# Fitting a minibinder to a folate-pathway kinase

The starting design is a 63-residue minibinder with three helices. Its target is 2-amino-4-hydroxy-6-hydroxymethyldihydropteridine diphosphokinase, a folate biosynthesis enzyme from Bacillales. All structures and binding effects here come from computation, not experiment.

Target sequence: MIKAYLGLGSNVGDRVAQLDEAIRILNASHGVTVTKVSPIYETEPVGYVDQPQFLNLCLEVQTLLTAQELLQVCMETEQQLHRVRDIRWGPRTLDVDILLYGNQIIDETDLVVPHARMFERAFVLIPLNDIASDVVEPHSNEKIANLVTTDDSVKKYRE

Starting design: MSERMREIDALLMQAYYEFRYGTEPGEYAREAMRLFGYDPDNPEDVKRFKKAVLINKDDFQLR

Co-folded model of the target and the binder:
Amino acid sequence: MIKAYLGLGSNVGDRVAQLDEAIRILNASHGVTVTKVSPIYETEPVGYVDQPQFLNLCLEVQTLLTAQELLQVCMETEQQLHRVRDIRWGPRTLDVDILLYGNQIIDETDLVVPHARMFERAFVLIPLNDIASDVVEPHSNEKIANLVTTDDSVKKYRE
Amino acid sequence: MSERMREIDALLMQAYYEFRYGTEPGEYAREAMRLFGYDPDNPEDVKRFKKAVLINKDDFQLR
């Protein structure tokens, strides 16, 4: 069993319902158990007025899957929720990303773990810190608590 | 944002969908590769462009 951390995001439609359904689908997946759910955060847009704000949360999962098998589960969860909309030219409705997979460093064309952009993103680090403050990430050997920064544009939306 | 920039972002979004869910590259990913100076018939160019698109998906989200 390996602990992995996932980042979820939604910005279109009933964003909370999308996140809740994604969690249900992930937890029902073979070899995946959701063990922690962060609060939901909303990020204020910069200069954009016609787009719903993103909602983001992080999950802790326990998994028997390899990182590539877990990626497949993430992609299938996204596709299941995208299929309800059947839109090719629209914005993404739900993202499920692998942030951390144990203490492994993975650098493959379709899978980079820790996620390449996570350390630049308050909308990732803030919810991740709520459930994984003591987790050490393998590039810097720092705890998540030491990497998270404040960002006034990222506000708690739901406990 | 200019009309040209919106068109490029839309193309990158379609390239993202093709790389994320397809066996790739599809025709939108190939068009995006050519636009950015990558050769869609060169496997190493495909790998590099795909990785950049997947990592940076939030930079070209449609509005």

The binder presents helices 1 and 3 to the target. From helix 1, Met13, Tyr16 and Tyr17 gather around target Arg92, while Arg20 and Tyr21 meet target Met75 and Glu78. From helix 3, Lys57 forms salt bridges with target Asp95 and Asp97, Asp58 with target Arg92 and Arg121, and Asp59 with target Arg117.

Each step modifies the running best, initially this design, and is compared with it.

## Step 1. M13A/D58W/Q61E

M13A/D58W/Q61E is predicted to impair binding severely. It removes the binder's methionine and aspartate contacts with target Arg92 and makes the nearby tail residue Gln61 acidic. The variant cannot be placed reliably on the target, and this step alone cannot apportion the blame.

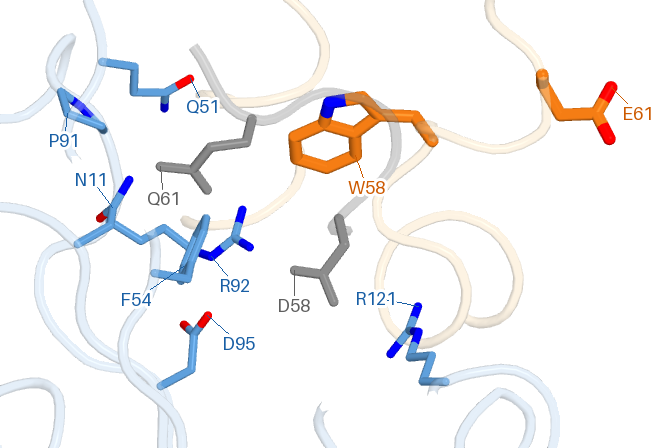
D58W and Q61E overlaid on the earlier pose, with old side chains gray, new ones orange and target residues, including Arg92 and Arg121, blue. These views use one predicted model apiece and draw its polar contacts as dashes; the text follows the consensus of the predictions, so the two can differ.

## Step 2. K57E/L62F/R63N

With K57E/L62F/R63N, the modelled interaction gets much weaker, and no dependable pose emerges. Replacing binder Lys57 with glutamate plausibly turns attraction to target Asp95 and Asp97 into repulsion. However, the two tail substitutions near target Gln51 may also contribute.

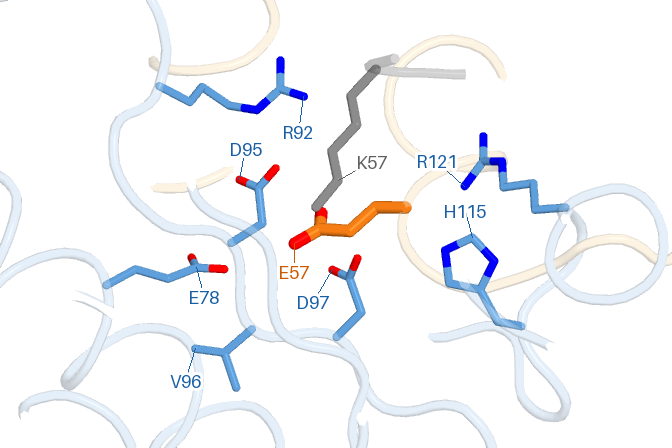
K57E overlaid on the earlier pose, near target Arg92, Asp95 and Asp97.

## Step 3. D58W

D58W alone is predicted to be highly damaging. The binder gives up its salt bridges to target Arg92 and Arg121 for a bulky, neutral indole, and its placement becomes uncertain. The otherwise unchanged design apparently cannot accommodate this exchange.

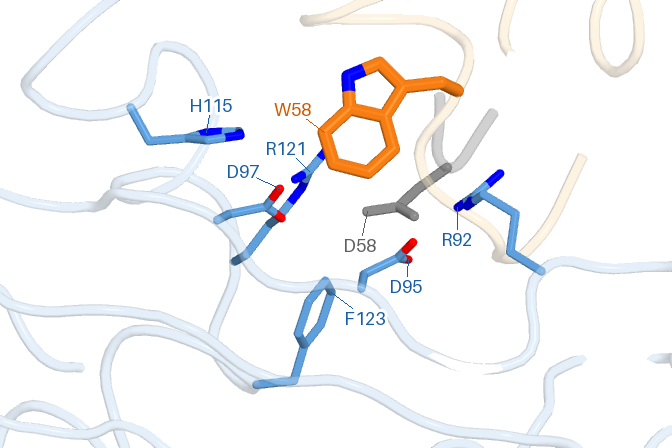
D58W superimposed on the earlier pose, among target Arg92, Asp95 and Arg121.

## Step 4. Q61E

Q61E is predicted to destabilize the complex. Binder Gln61 lies against target Phe54 and hydrogen-bonds to target Arg92. Glutamate keeps both neighbours, adds contact with target Pro91, and engages Arg92 through a salt bridge and a hydrogen bond to its backbone. Although binder Tyr17 loses a hydrogen bond to the target's Gly90 backbone, the contacts do not clearly explain the decline.

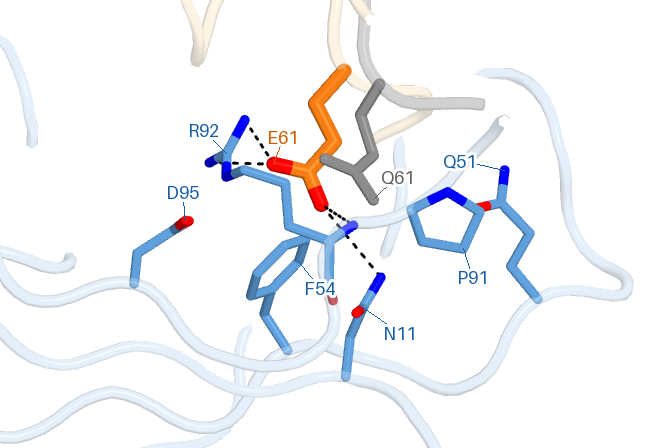
Q61E beside target Phe54, Pro91 and Arg92.

## Step 5. R20Q/Y28F/K57R

R20Q/Y28F/K57R makes the modelled interaction far weaker, leaving no trustworthy pose. Glutamine cannot reproduce binder Arg20's salt bridges to target Glu78 and Asp97, and arginine at binder position 57 keeps the charge but changes its shape. Either could matter, as could altering binder Tyr28 in helix 2, despite its lack of steady target contact.

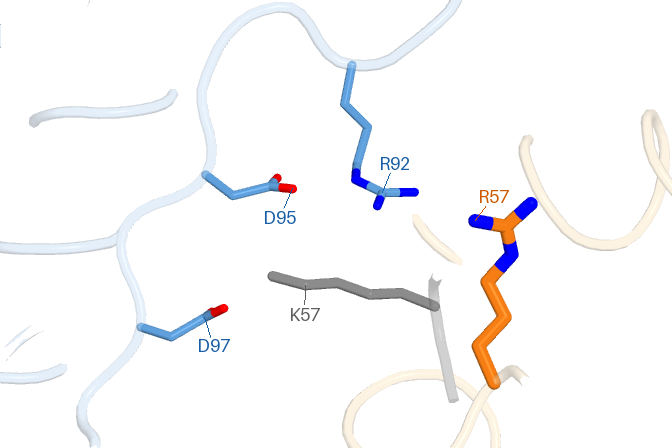
K57R overlaid on the earlier pose, facing target Arg92, Asp95 and Asp97.

## Step 6. M13E

M13E is predicted to destabilize the complex greatly. Binder Met13 rests against target Arg92, so glutamate might seem a natural partner, yet the variant has no well-defined placement. Perhaps the carboxylate loses water without reaching a suitable geometry for a salt bridge.

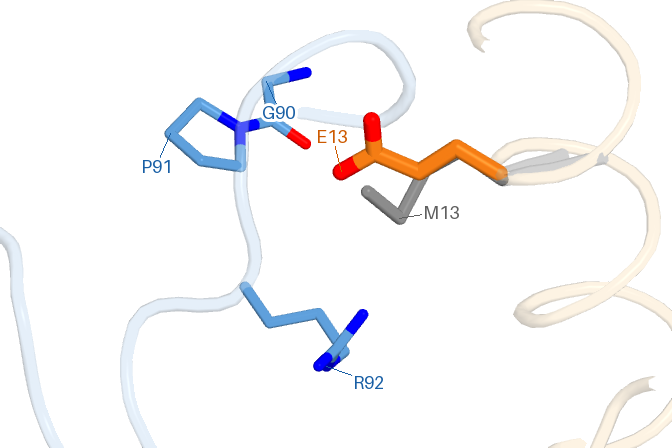
M13E superimposed on the earlier pose, beside target Gly90, Pro91 and Arg92.

## Step 7. M13A/D58W/L62P

M13A/D58W/L62P is predicted to improve binding greatly and becomes the running best. In place of the aspartate's salt bridges, binder Trp58 hydrogen-bonds to target Asp97 and nestles among target His115, Arg117, Met118, Arg121, Phe123 and Val124. Indole suits such a pocket, combining a broad nonpolar surface with an NH donor. Binder Asp59 takes over the salt bridge to target Arg121.

Meanwhile, binder positions 13 and 17 release target Arg92. Binder Pro62 only grazes target Phe54, whereas the leucine's backbone bonds to target Gln51 in the starting design. Since D58W fares badly in steps 1 and 3, its value evidently depends on context. Proline may reshape the tail to let the indole settle, but its effect is not isolated.

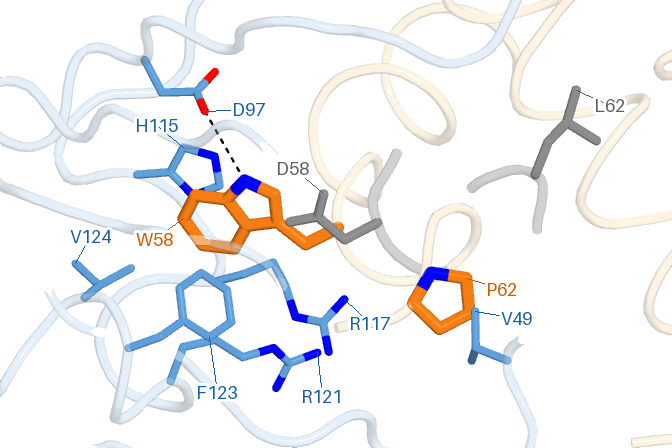
D58W and L62P with target residues including Asp97, His115, Arg121 and Phe123.

## Step 8. Q14N

Q14N is predicted to be tolerated, without a gain, and is not kept. In helix 1, binder Gln14 contacts target Trp89 and hydrogen-bonds to its backbone. The shorter asparagine hardly reaches it, suggesting that this bond contributes little.

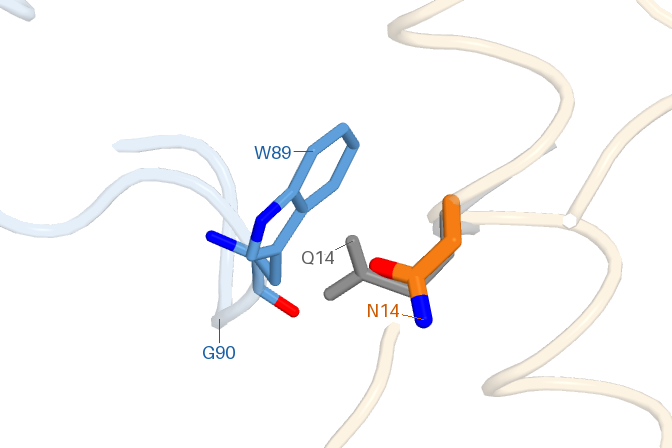
Q14N next to target Trp89 and Gly90.

## Step 9. W58D

The reversion W58D is predicted to impair binding sharply. Aspartate cannot fill the indole's pocket and would bring negative charge near target Asp97, which may explain why no reliable pose remains. With Ala13 and Pro62 present, the binder now depends on Trp58.

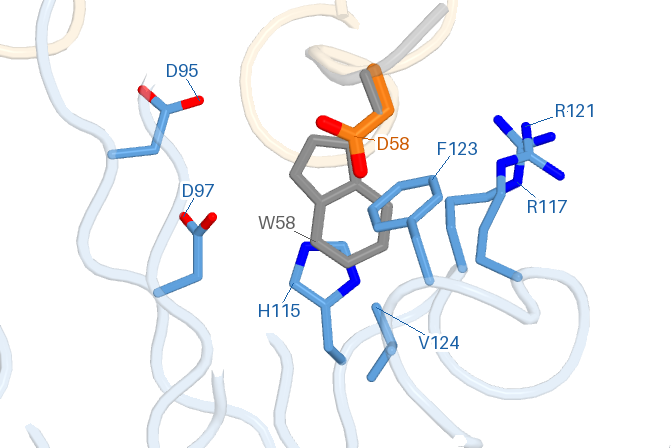
W58D overlaid on the earlier pose, among target Asp97, His115, Arg121 and Phe123.

## Step 10. P43E

After P43E, the modelled interaction gets much weaker. Binder Pro43, in helix 3, makes no steady target contact, and the variant's placement is unresolved, so contacts offer no explanation. Proline's rigid backbone may help position the helix.

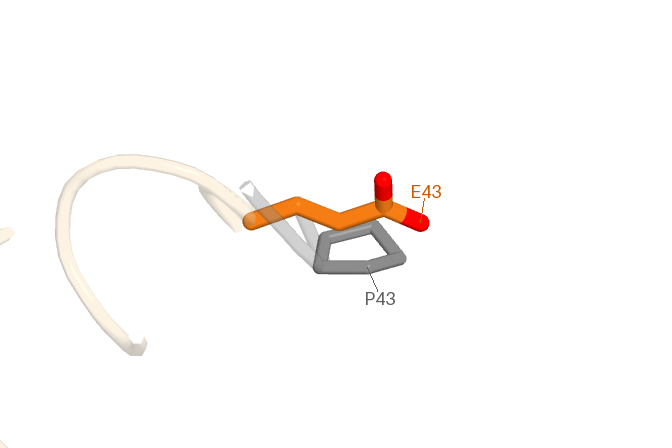
P43E, with no target residue close enough to draw.

## Step 11. D9F

D9F is predicted to be advantageous and joins the running best. Neither aspartate nor phenylalanine at this helix 1 position steadily touches the target, so direct contacts do not account for the gain. An effect on the binder's own fold is possible.

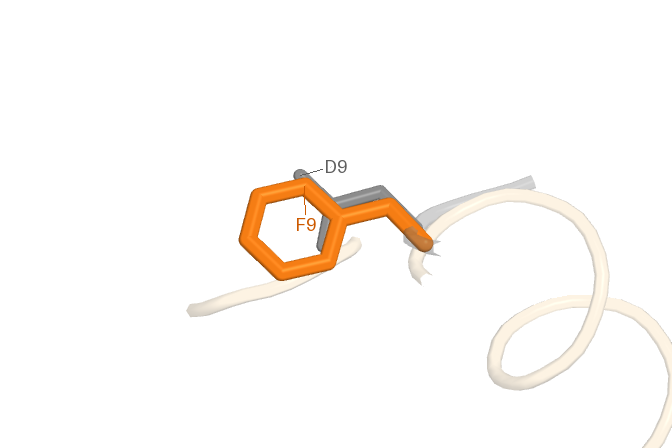
D9F, with no target residue within drawing range.

## Step 12. Y28M/K51L/W58F

Y28M/K51L/W58F is predicted to be severely damaging and yields no convincing pose. Phenylalanine is smaller than binder Trp58 and cannot donate its hydrogen bond to target Asp97. Leucine forfeits binder Lys51's salt bridge to target Asp107, while methionine replaces a tyrosine that only brushes target Trp89. Their separate costs are unknown.

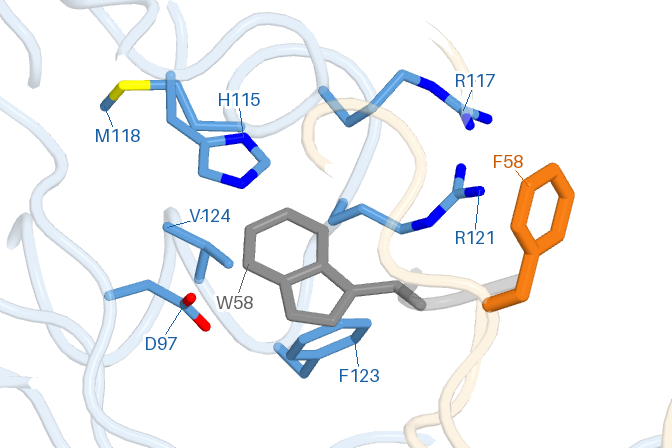
W58F superimposed on the earlier pose, among target Asp97, Met118, Phe123 and Val124.

## Step 13. L54S

L54S weakens the modelled interaction. Binder Leu54, in helix 3, leans against target Asp110, whereas serine makes no lasting contact. Elsewhere, binder Tyr17 gains contacts with target Arg92 and Asp95, and binder Lys47 with target Thr109, while binder Tyr16 leaves Arg92. These rearrangements apparently cannot replace leucine's bulk or its preference for helices.

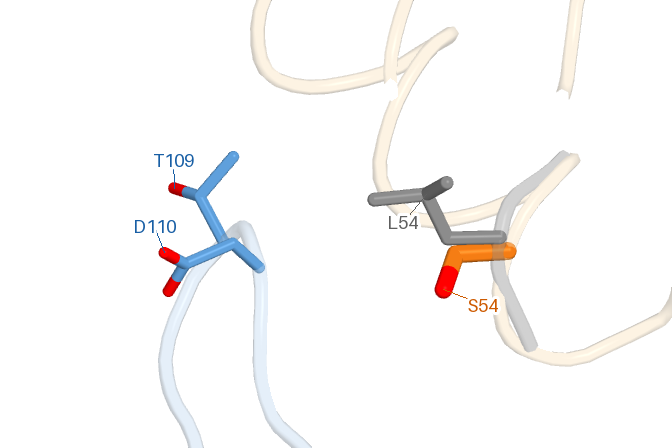
L54S opposite target Thr109 and Asp110.

## Step 14. Y17Q

Y17Q leaves predicted binding about the same, so tyrosine stays. In the running best, binder Tyr17 has no steady target partner, and glutamine only skims target Arg92. There seems little to lose here.

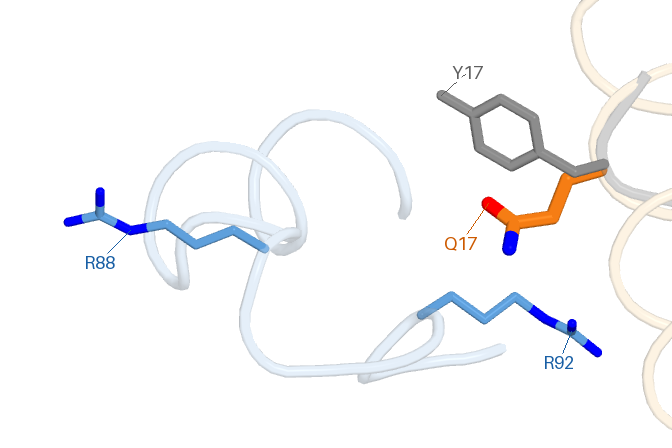
Y17Q near target Arg88 and Arg92.

## Step 15. D59P

D59P is predicted to destabilize the complex substantially. Binder Asp59's salt bridges to target Arg117 and Arg121 give way to a faint contact with target Gln51. The pose shifts, and binder Trp58 loses contact with target His115, Arg117 and Met118. New contacts from binder Ile55 and Pro62 do not compensate. Besides removing a charge, proline probably distorts the end of helix 3.

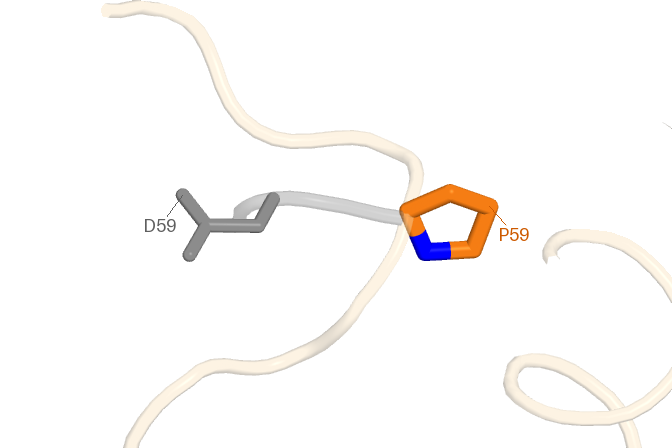
D59P, with the old binder overlaid on the new pose and no target residue near enough to draw.

## Step 16. Q14Y

Q14Y is predicted to impair binding. Binder Gln14 sits against target Trp89, which tyrosine scarcely contacts. Asparagine loosens the same contact harmlessly in step 8, so the cost may lie in accommodating the larger ring.

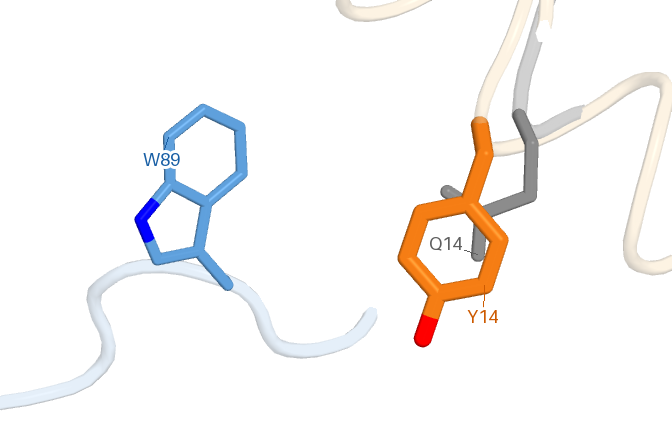
Q14Y beside target Trp89.

## Step 17. R63M

R63M is predicted to be neutral and is not carried forward. The binder's terminal Arg63 lies against target Phe54, while methionine finds no steady partner. This tail contact appears dispensable.

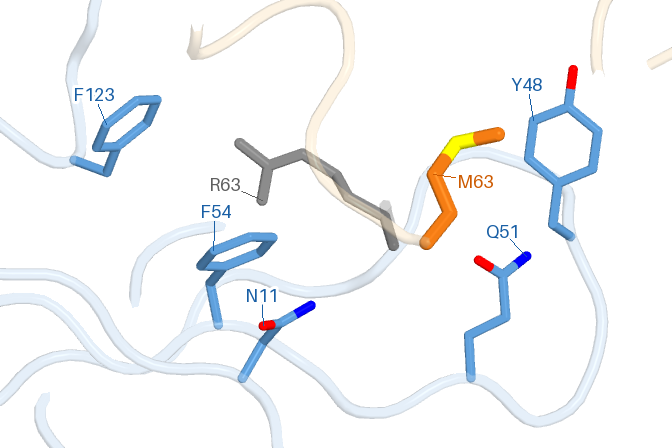
R63M near target Tyr48, Gln51 and Phe54.

## Step 18. R20Q/K51I/I55H

With R20Q/K51I/I55H, the modelled interaction gets far weaker and the pose becomes uncertain. The substitutions remove salt bridges from binder Arg20 to target Glu78 and from binder Lys51 to target Asp107. They also put polar histidine where binder Ile55 meets nonpolar target Val112 and Ala116. Each is a plausible liability, but none is tested alone.

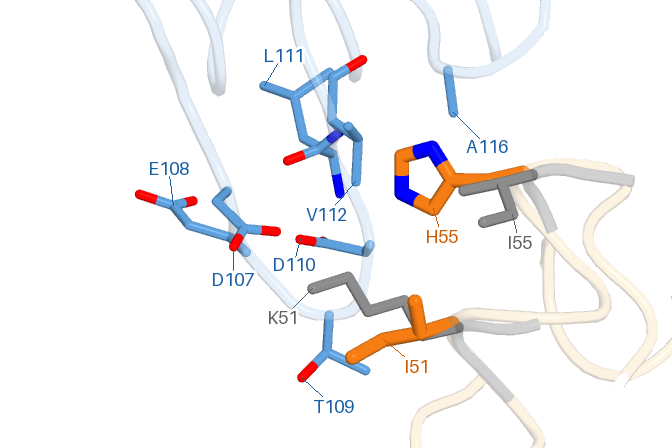
I55H and K51I overlaid on the earlier pose, near target Asp107, Thr109, Val112 and Ala116.

## Step 19. N56S

N56S is predicted to be tolerated, leaving the running best unchanged. Binder Asn56, in helix 3, hydrogen-bonds to target Arg117, whereas serine makes only glancing contact. The bond seems to add little, perhaps because binder Asp59 already engages that arginine.

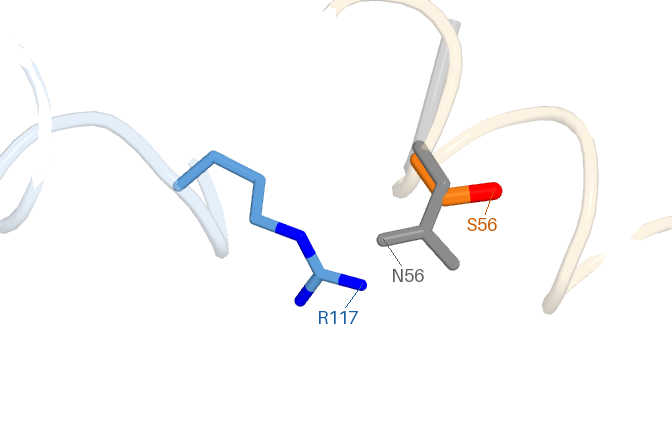
N56S beside target Arg117.

## What this target wants from a binder

The overall best design carries D9F/M13A/D58W/L62P and is predicted to bind far better than the start, with a confidently modelled interface.

Final design: MSERMREIFALLAQAYYEFRYGTEPGEYAREAMRLFGYDPDNPEDVKRFKKAVLINKWDFQPR

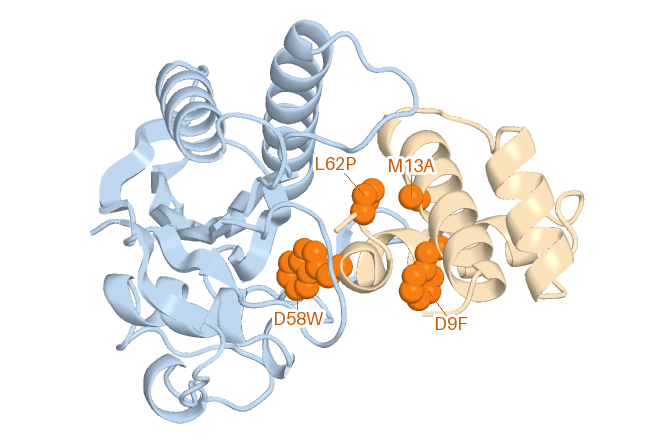
The final complex, with the target pale blue, the binder pale orange and side chains that differ from the start as orange spheres.

The predictions favor an interface centred on helix 3. Binder position 58 calls for tryptophan, filling the pocket around target His115, Met118 and Phe123 and bonding to target Asp97, although this benefit appears only alongside binder Ala13 and Pro62. Acidic Asp59 on the binder complements target Arg117 and Arg121, and its bulky Leu54 is preferred over serine against target Asp110.

The predictions also favor keeping binder Arg20, Lys51 and Lys57 positive opposite target carboxylates, and binder Ile55 nonpolar, though that evidence comes only from combined substitutions. Binder Tyr16 and Tyr21 make interface contacts but remain untested. Away from the interface, the binder fares better with Phe9 and Pro43, while its positions 17, 56 and 63 tolerate the replacements tried.

The binder changes to avoid, by these predictions, are proline at 59, serine at 54, tyrosine at 14, glutamate at 13, 43 or 61, and a return to aspartate at 58 once the tryptophan is seated.